The target is a DUF4440 domain-containing protein from Mariniradius.

Target sequence: MKKLLTLIFISGLFFGEIQGQNTEEKMVSQAFDKLIVGMIKADAMDLSSVVSEDLSYGHSSGVIQDKAAFLQEVVSENPISYQTIERESETVQVSGNTAIMRNLLIIRGLSPTGDPINLRLATLMVWKKEKKQWKLYARQGFRLPA

Starting binder: SDDEPLPNAEVRRRIEQHMRLLANPDPSELIPAMDAFQDLVRRFRRDRAGLGEESDEDREQREQLKALALGFVLLFQ

Folding the sequences together gives this model.
């Protein structure tokens, strides 16, 4: 009886901890949903609401943008106008107020000459929880073969 | 904005500028270069809109602009 109650109590604590992790992972994934919507809409307010003031946004080329440069690029729809951003796999690891996210992204869009763009990226994203909101702190993309 | 037409020689000069930047990117130059490239594409198309057959040089430069556009996209991914 006491050993069974102890095991149930310990399992309940582990379940509650797992439940808390899943909730935070879902919140990070939802923050990425908002980022994706903001990028497709090219909306400065949507984008600004989900990225850190200290954003470091790295591209496959080695180009790195701060928040202002990232917003300017995406809002201008130059060099790419995003049409869809699909995620094939996603992992989220939460540790306190930091999260590591990995995705495989399939991106469709238009070039500056209006030609269709299809890209496949592996990404690493670092999220930080700021005032109860998960914000993108760093991103690095790696272009993959189509 | 500049309303003067861009002759093929000036289009060639600007294409070569963008090609050199893409071959050895300087981060501080990328945003201004993208703005200049977008304007180049717009003016190239405007100046040649409604003309009859496309000259060989115009076709070559149109293809070069498409290749540069892809090059800029790939820098920002």
């Amino acid at each position: 009886m006491k050993k069974l109650l102890t095991l149930i109590f310990i399992s309940g604590l582990f379940f509650g901890e797992i439940q808390g992790q899943n909730t935070e992972e879902k919140m990070v994934s939802q923050a990425f949903d908002k980022l994706i919507v903001g990028m497709i809409k090219a909306d400065a307010m949507d984008l600004s609401s989900v990225v850190s003031e200290d954003l470091s946004y790295g591209h496959s080329s080695g180009v790195i943008q701060d928040k202002a440069a990232f917003l300017q690029e995406v809002v201008s729809e130059n060099p790419i106008s995003y049409q869809t951003i699909e995620r094939e796999s996603e992992t989220v690891q939460v540790s306190g107020n930091t999260a590591i996210m990995r995705n495989l992204l399939i991106i469709r869009g238009l070039s500056p000459t209006g030609d269709p763009i299809n890209l496949r990226l592996a990404t690493l994203m670092v999220w930080k929880k700021e005032k109860k909101q998960w914000k993108l702190y760093a991103r690095q993309g790696f272009r993959l073969p189509a | 904005s500049d309303d003067e037409p861009l002759p093929n020689a000036e289009v060639r000069r600007r294409i070569e500028q963008h090609m050199r930047l893409l071959a050895n990117p300087d981060p501080s130059e990328l945003i201004p270069a993208m703005d200049a490239f977008q304007d180049l594409v717009r003016r190239f198309r405007r100046d040649r809109a409604g003309l009859g057959e496309e000259s060989d040089e115009d076709r070559e430069q149109r293809e070069q602009l498409k290749a540069l556009a892809l090059g800029f996209v790939l820098l920002f991914q």

Every structure and every effect on binding here comes from computer prediction, and none has been measured.

## Step 1: V73W/Q77W

Problem: In the binder's third helix, Val73 nestles among the target's Pro79, Ile80, Ser111 and Ile117. The binder's last residue, Gln77, hydrogen-bonds to target His59, Ser60, Tyr82 and Arg139 and touches Leu119. Is there any binding benefit from V73W/Q77W?

Solution: None. It is a large predicted liability, and no reliable complex emerges. Tryptophan may be too bulky at either site. The starting design remains the template, the best so far, on which each step builds.

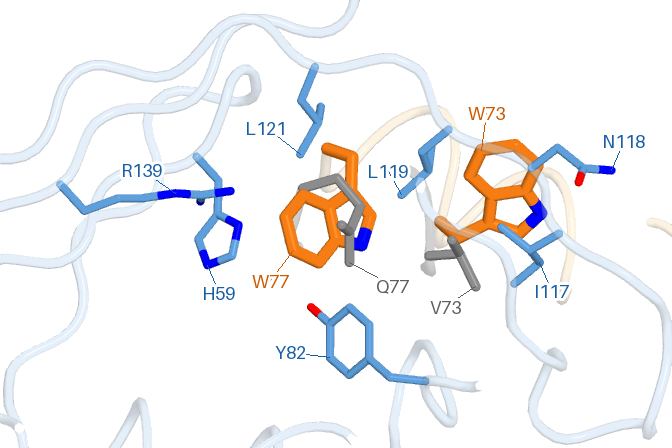
V73W/Q77W near target Tyr82, Ile117 and Leu119, with old side chains gray, new ones orange and target residues blue. Throughout, dashed lines are the polar contacts of just the one model drawn; the text follows the consensus of the predictions, so the two can differ.

## Step 2: Q38Y/F76K

Problem: Binder Gln38, in helix 2, grazes target Asn78. Phe76, in the binder's tail, lies against target His59, Gln65, Glu73 and Pro79. How does Q38Y/F76K alter the interaction?

Solution: The predicted interaction is greatly diminished, with no dependable placement of the binder. Trading an aromatic ring for a charge is a plausible cause, though Tyr38 may contribute. The template stays.

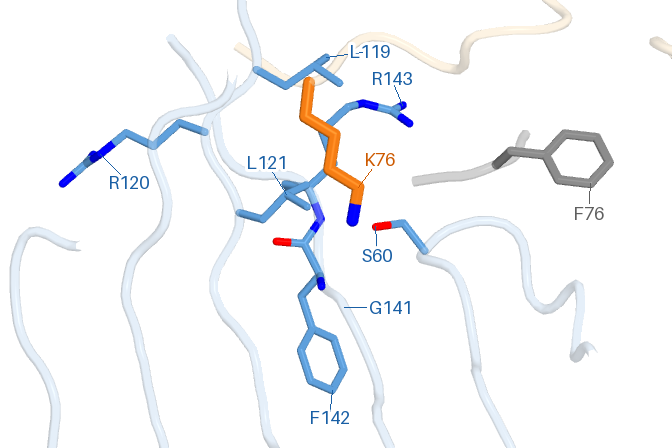
F76K laid onto the template's pose, with target Ser60, Leu119, Leu121 and Arg143.

## Step 3: I31V/L75A

Problem: Binder Ile31, in helix 2, touches target Gln72, while Leu75, ending helix 3, hydrogen-bonds through its backbone to target Ser61. How does I31V/L75A compare with the template?

Solution: It probably outperforms the template in predicted binding, and both mutations carry forward. Ala75 keeps the backbone bond, and Val31 brushes target Val63. Binder Pro27 gains contact with target Gly62 and Val63, and binder Leu74 bonds to target Ser60, although binder Met34 and Phe76 lose some contacts. Smaller side chains may let the binder settle differently.

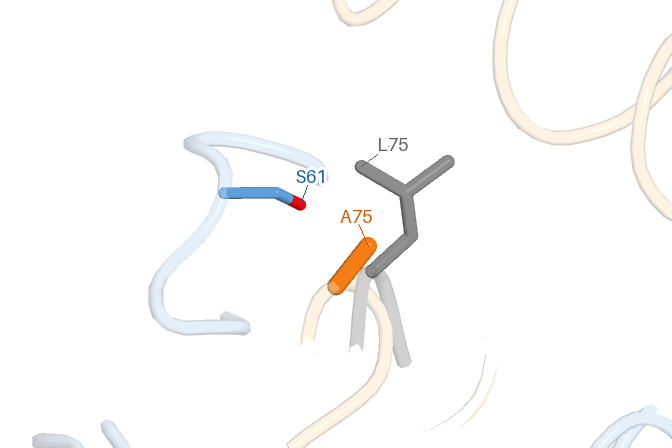
L75A beside target Ser61.

## Step 4: R45N/V73L

Problem: Binder Arg45, in helix 2, rests on target Thr113 and hydrogen-bonds to its backbone. Binder Val73 sits by target Ile80 and Ile117. Does R45N/V73L leave binding increased, decreased or unchanged?

Solution: Decreased, sharply, in the prediction, and the binder's position is uncertain. Asparagine may be too short to reach, or leucine the wrong shape for valine's niche. Neither is kept.

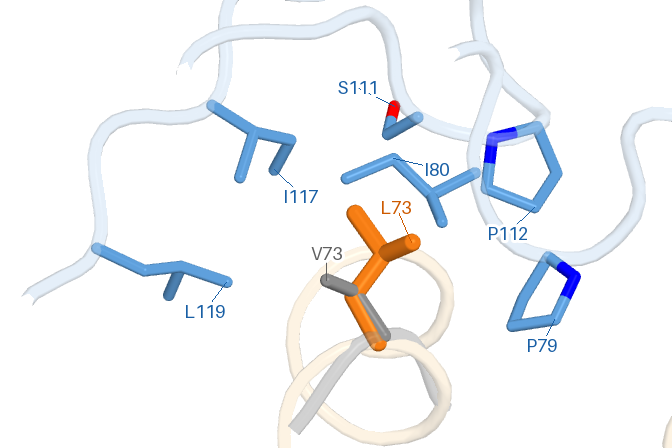
V73L laid onto the template's pose, among target Pro79, Ile80, Ser111 and Ile117.

## Step 5: L30P/V73A

Problem: Binder Leu30, in helix 2, covers target Val63, and binder Val73 still meets target Ile80 and Ile117. Would you say L30P/V73A pushes affinity up or down?

Solution: Down, by a wide predicted margin, with no trustworthy complex. Proline can disrupt a helix and alanine could leave a cavity, so either might be responsible. The template stands.

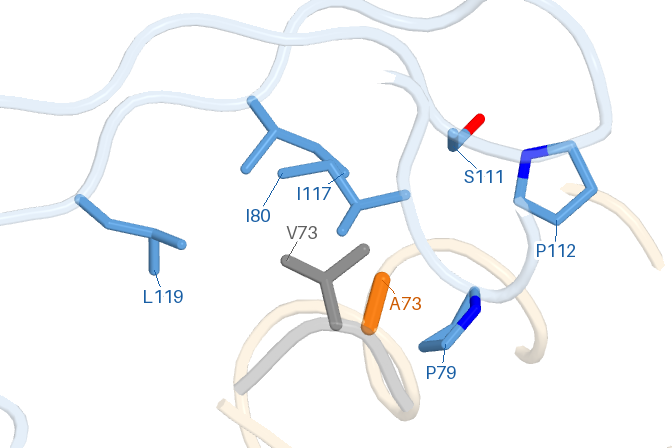
V73A among target Pro79, Ile80, Ser111 and Ile117.

## Step 6: P27F/V41M

Problem: In the binder's helix 2, Pro27 meets target Gly62 and Val63, and Val41 meets target Thr113. Does P27F/V41M offer any binding benefit?

Solution: None. It is predicted to be a serious liability and is dropped. Phe27 reaches target Val63 and Gln65, and Met41 keeps Thr113. However, binder Leu30 loses target Val63 and binder Leu74 loses its bond to target Ser60, suggesting that added bulk shifts the binder.

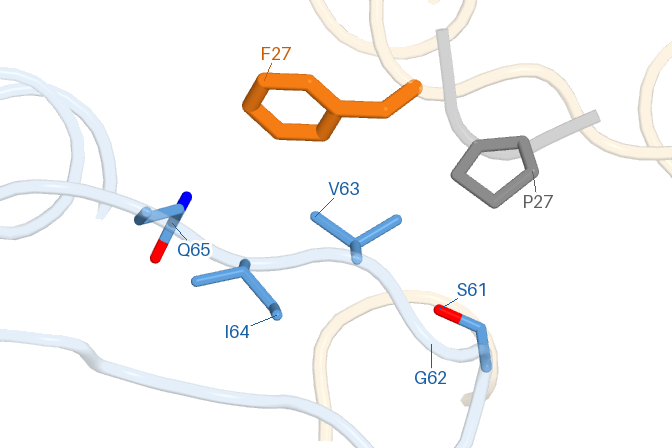
P27F beside target Gly62, Val63 and Gln65.

## Step 7: Q77V

Problem: The template's terminal Gln77 now hydrogen-bonds to target Tyr82, touches Leu121 and bonds through its backbone to Arg139. How does Q77V alter the interaction?

Solution: The modelled interaction is enhanced, and Q77V joins the template. Val77 lies against target Leu119 and Leu121 and forms a backbone-to-backbone hydrogen bond with Ser60. A compact hydrophobic group apparently suits these leucines well enough to outweigh the lost polar contacts.

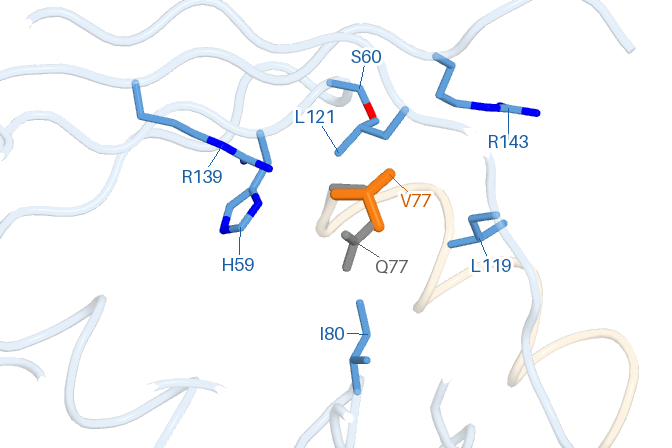
Q77V near target Ser60, Leu119 and Leu121.

## Step 8: V41A/F76I

Problem: Binder Val41 touches target Thr113. Binder Phe76 contacts target His59, Val63 and Pro79, with a backbone bond to His59. How does V41A/F76I measure up against the template?

Solution: It is predicted to underperform badly and is set aside. Ala41 scarcely reaches target Thr113, and Ile76 misses target Val63. Binder Arg45 and Leu74 lose their hydrogen bonds, while binder Lys66 gains a salt bridge to target Asp115. Smaller side chains probably loosen one or both patches.

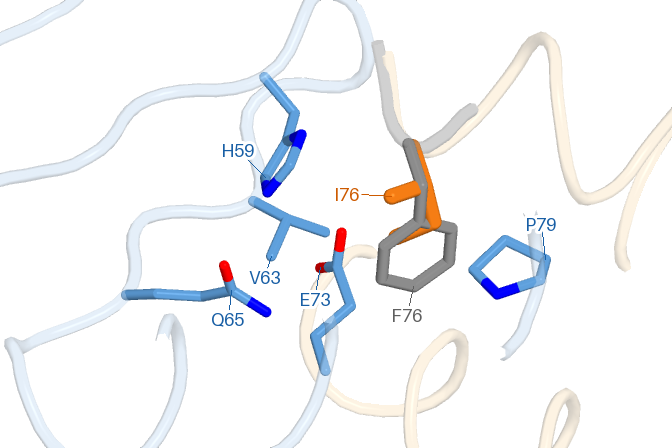
F76I near target His59, Val63 and Pro79.

## Step 9: L30I/L65F

Problem: Binder Leu30 leans on target Val63, while Leu65, in the binder's helix 3, only skims target Thr113. With L30I/L65F, is binding increased, decreased or unchanged?

Solution: Decreased, as computed, so the template stays. Ile30 still meets target Val63, and Phe65 remains marginal at Thr113. The contacts do not explain the decline.

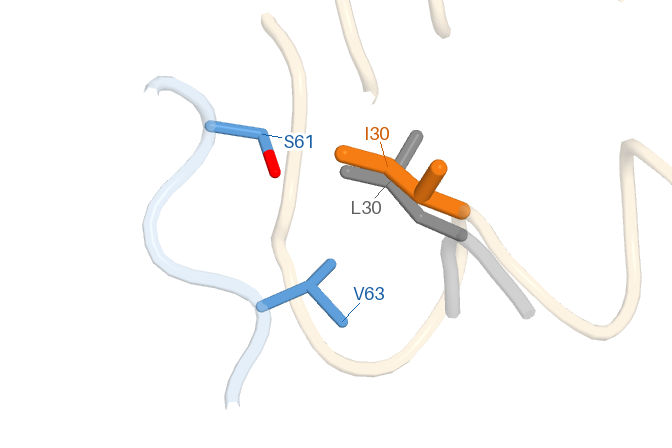
L30I beside target Ser61 and Val63.

## Step 10: L74M

Problem: Binder Leu74, in helix 3, touches target Arg143 and bonds through its backbone to Ser60. In your view, does L74M move affinity up or down?

Solution: Neither direction, it seems, in the prediction, and Leu74 is retained. Met74 keeps the backbone bond but loses target Arg143, suggesting that this side-chain contact matters little.

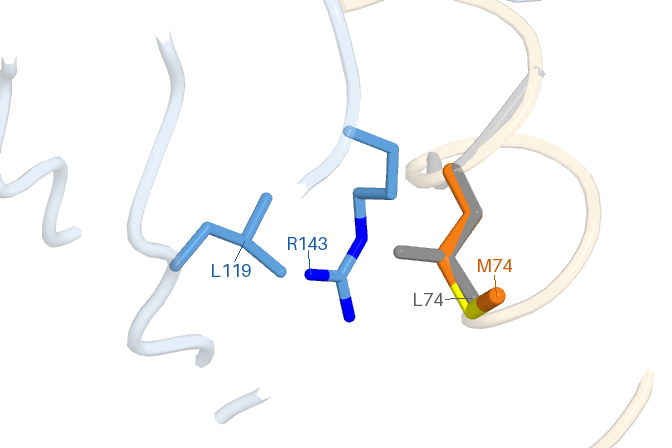
L74M near target Leu119 and Arg143.

## Step 11: A69K

Problem: Binder Ala69, in helix 3, sits against Pro112 and Thr113 in a target loop. Is any binding benefit expected from A69K?

Solution: None. It is a major predicted liability and is not kept. Lys69 gains a hydrogen bond to target Thr113 and a salt bridge to Asp115. Yet binder Phe37 loses target Pro112, binder Val41 loses Thr113, and binder Arg45 loses its bond there. The long lysine probably props helix 2 away from the loop.

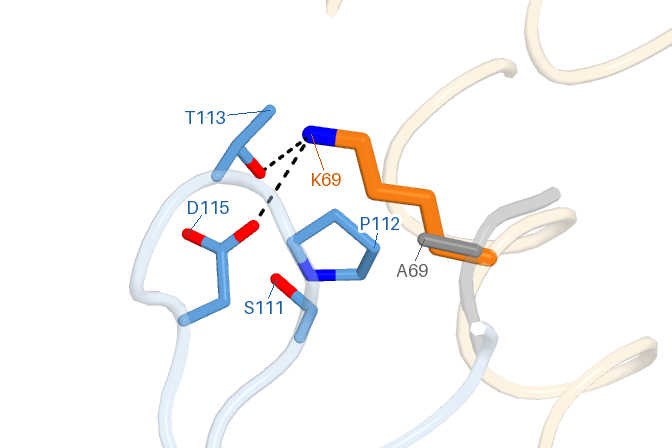
A69K beside target Pro112, Thr113 and Asp115.

## Step 12: F76L

Problem: The ring of binder Phe76 spans target His59, Val63 and Pro79. What does F76L do to the interaction?

Solution: The predicted interaction is diminished, so Phe76 stays. Leu76 retains target Val63, Pro79 and the backbone bond to His59, but no longer lies against the histidine. Binder Leu74 loses its bond to target Ser60, and binder Val77 loses target Leu121. A broad ring likely steadies the tail, consistent with the lysine and isoleucine results.

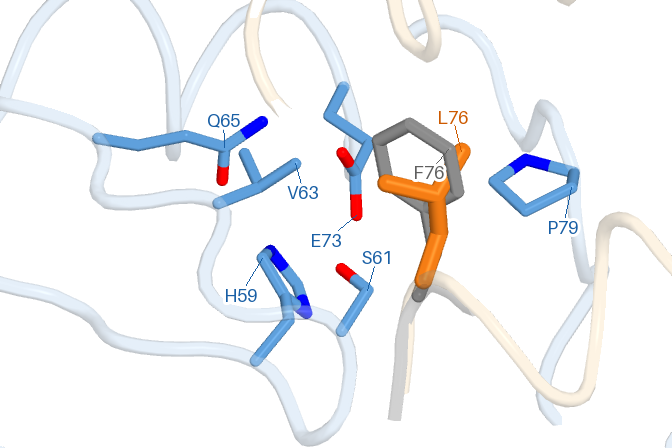
F76L among target His59, Val63 and Pro79.

## Step 13: V73K/L74S

Problem: Binder Val73 contacts target Ile80, Ser111 and Ile117, while neighboring Leu74 meets target Ser60 and Arg143. How does V73K/L74S fare against the template?

Solution: It is predicted to underperform severely, yielding no credible pose, and is discarded. A charge between the target's isoleucines is probably costly, though serine may also weaken the binder's helix.

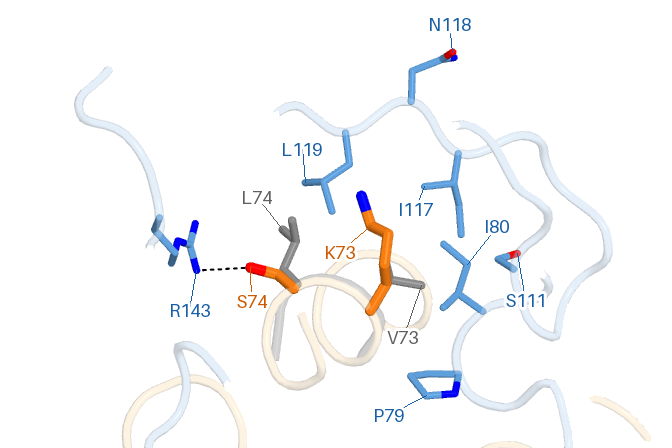
V73K/L74S near target Ile80, Ile117 and Arg143.

## Step 14: P27V

Problem: Binder Pro27, early in helix 2, rests on target Gly62 and Val63. Would you class binding after P27V as increased, decreased or unchanged?

Solution: Essentially unchanged in the prediction, and Pro27 remains. Val27 touches the same target residues, so compact size may matter more than proline's ring.

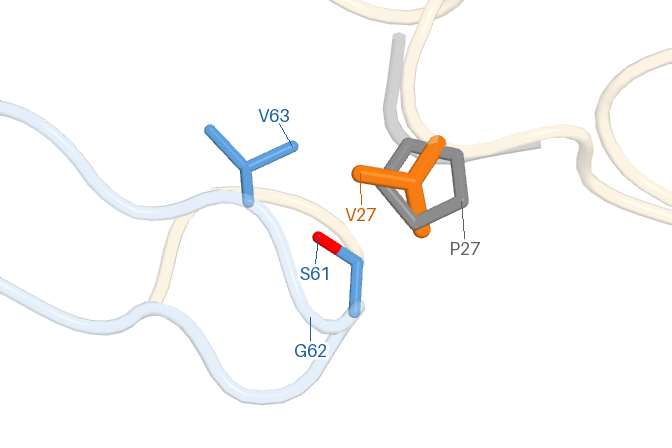
P27V beside target Gly62 and Val63.

## Step 15: M34K/Q38R/R45Q

Problem: Along the binder's helix 2, Met34 touches target Asn78 and Pro79, Gln38 hydrogen-bonds to Asn78, and Arg45 bonds to the Thr113 backbone. Do you think M34K/Q38R/R45Q sends affinity up or down?

Solution: Up, as predicted, and all three enter the template. Lys34 lies against target Glu73 and Asn78, Arg38 hydrogen-bonds to the target's Ser76 backbone, and Gln45 preserves the Thr113 bond. Binder Asp35 now bonds to target Asn78, and binder Val31 settles onto target Val63. Long, positive side chains may suit this polar, acidic patch, but no single mutation can be credited.

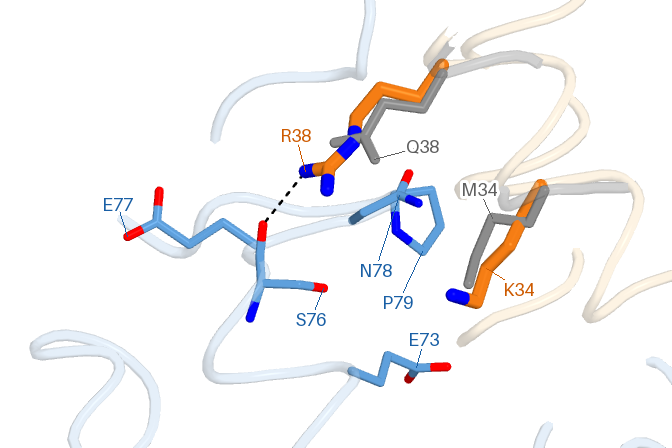
M34K/Q38R near target Glu73, Ser76 and Asn78.

## Step 16: L30F/K66Y

Problem: Binder Leu30 contacts target Val63, and Lys66, in the binder's helix 3, lies against target Asp115. Does L30F/K66Y bring any binding benefit?

Solution: None. It is a heavy predicted liability, leaving the binding mode unresolved. Phenylalanine may fit poorly over target Val63, or tyrosine may forfeit a favorable charge near Asp115. The template holds.

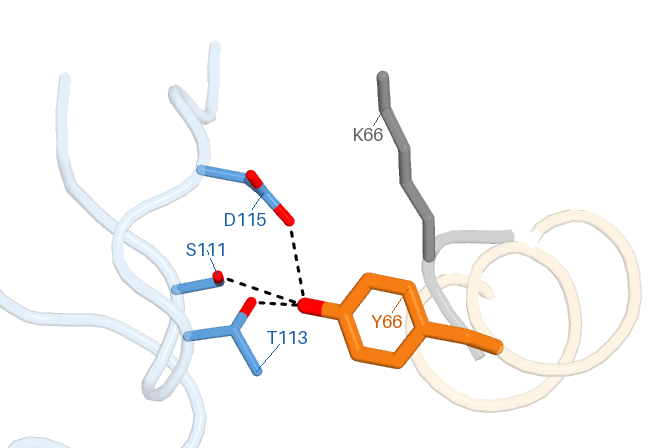
K66Y near target Ser111, Thr113 and Asp115.

## What the target wants

The best design carries I31V/M34K/Q38R/R45Q/L75A/Q77V and is predicted to bind far better than the start.

Final binder: SDDEPLPNAEVRRRIEQHMRLLANPDPSELVPAKDAFRDLVRRFQRDRAGLGEESDEDREQREQLKALALGFVLAFV

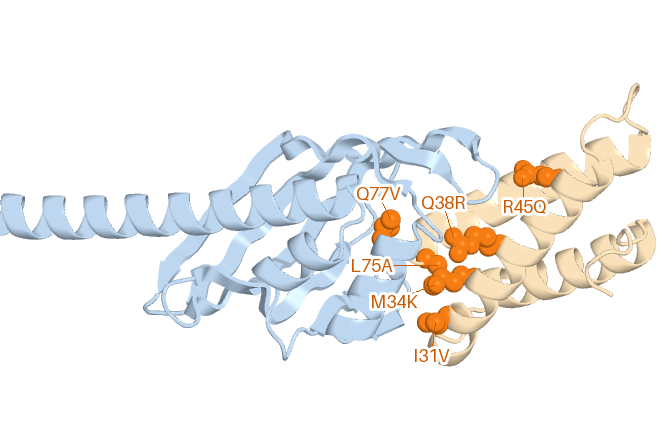
The whole final complex, with the target pale blue, the binder pale orange and side chains that differ from the start as orange spheres.

The predictions favor a binder whose residues 74 to 77 hydrogen-bond through their backbone to target His59, Ser60 and Ser61. There, binder position 76 prefers phenylalanine, 77 suits a compact hydrophobe against target Leu119 and Leu121, 75 can be small, and 74 accepts leucine or methionine. Binder Val73 seems best left beside target Ile80 and Ile117: every replacement fares much worse, though always alongside another mutation.

Around target Val63, the predictions favor modest nonpolar side chains: proline or valine at binder position 27, leucine at 30 and valine at 31. Polar binder residues Lys34, Asp35 and Arg38 suit the target's Glu73, Ser76 and Asn78. At the target's Pro112 and Thr113, a small binder residue 69 appears to keep Phe37 and Val41 close, with glutamine or arginine at 45 reaching the target backbone.

The predictions argue against extra bulk at close contacts, charges at hydrophobic sites, and salt bridges gained at the expense of the surrounding fit.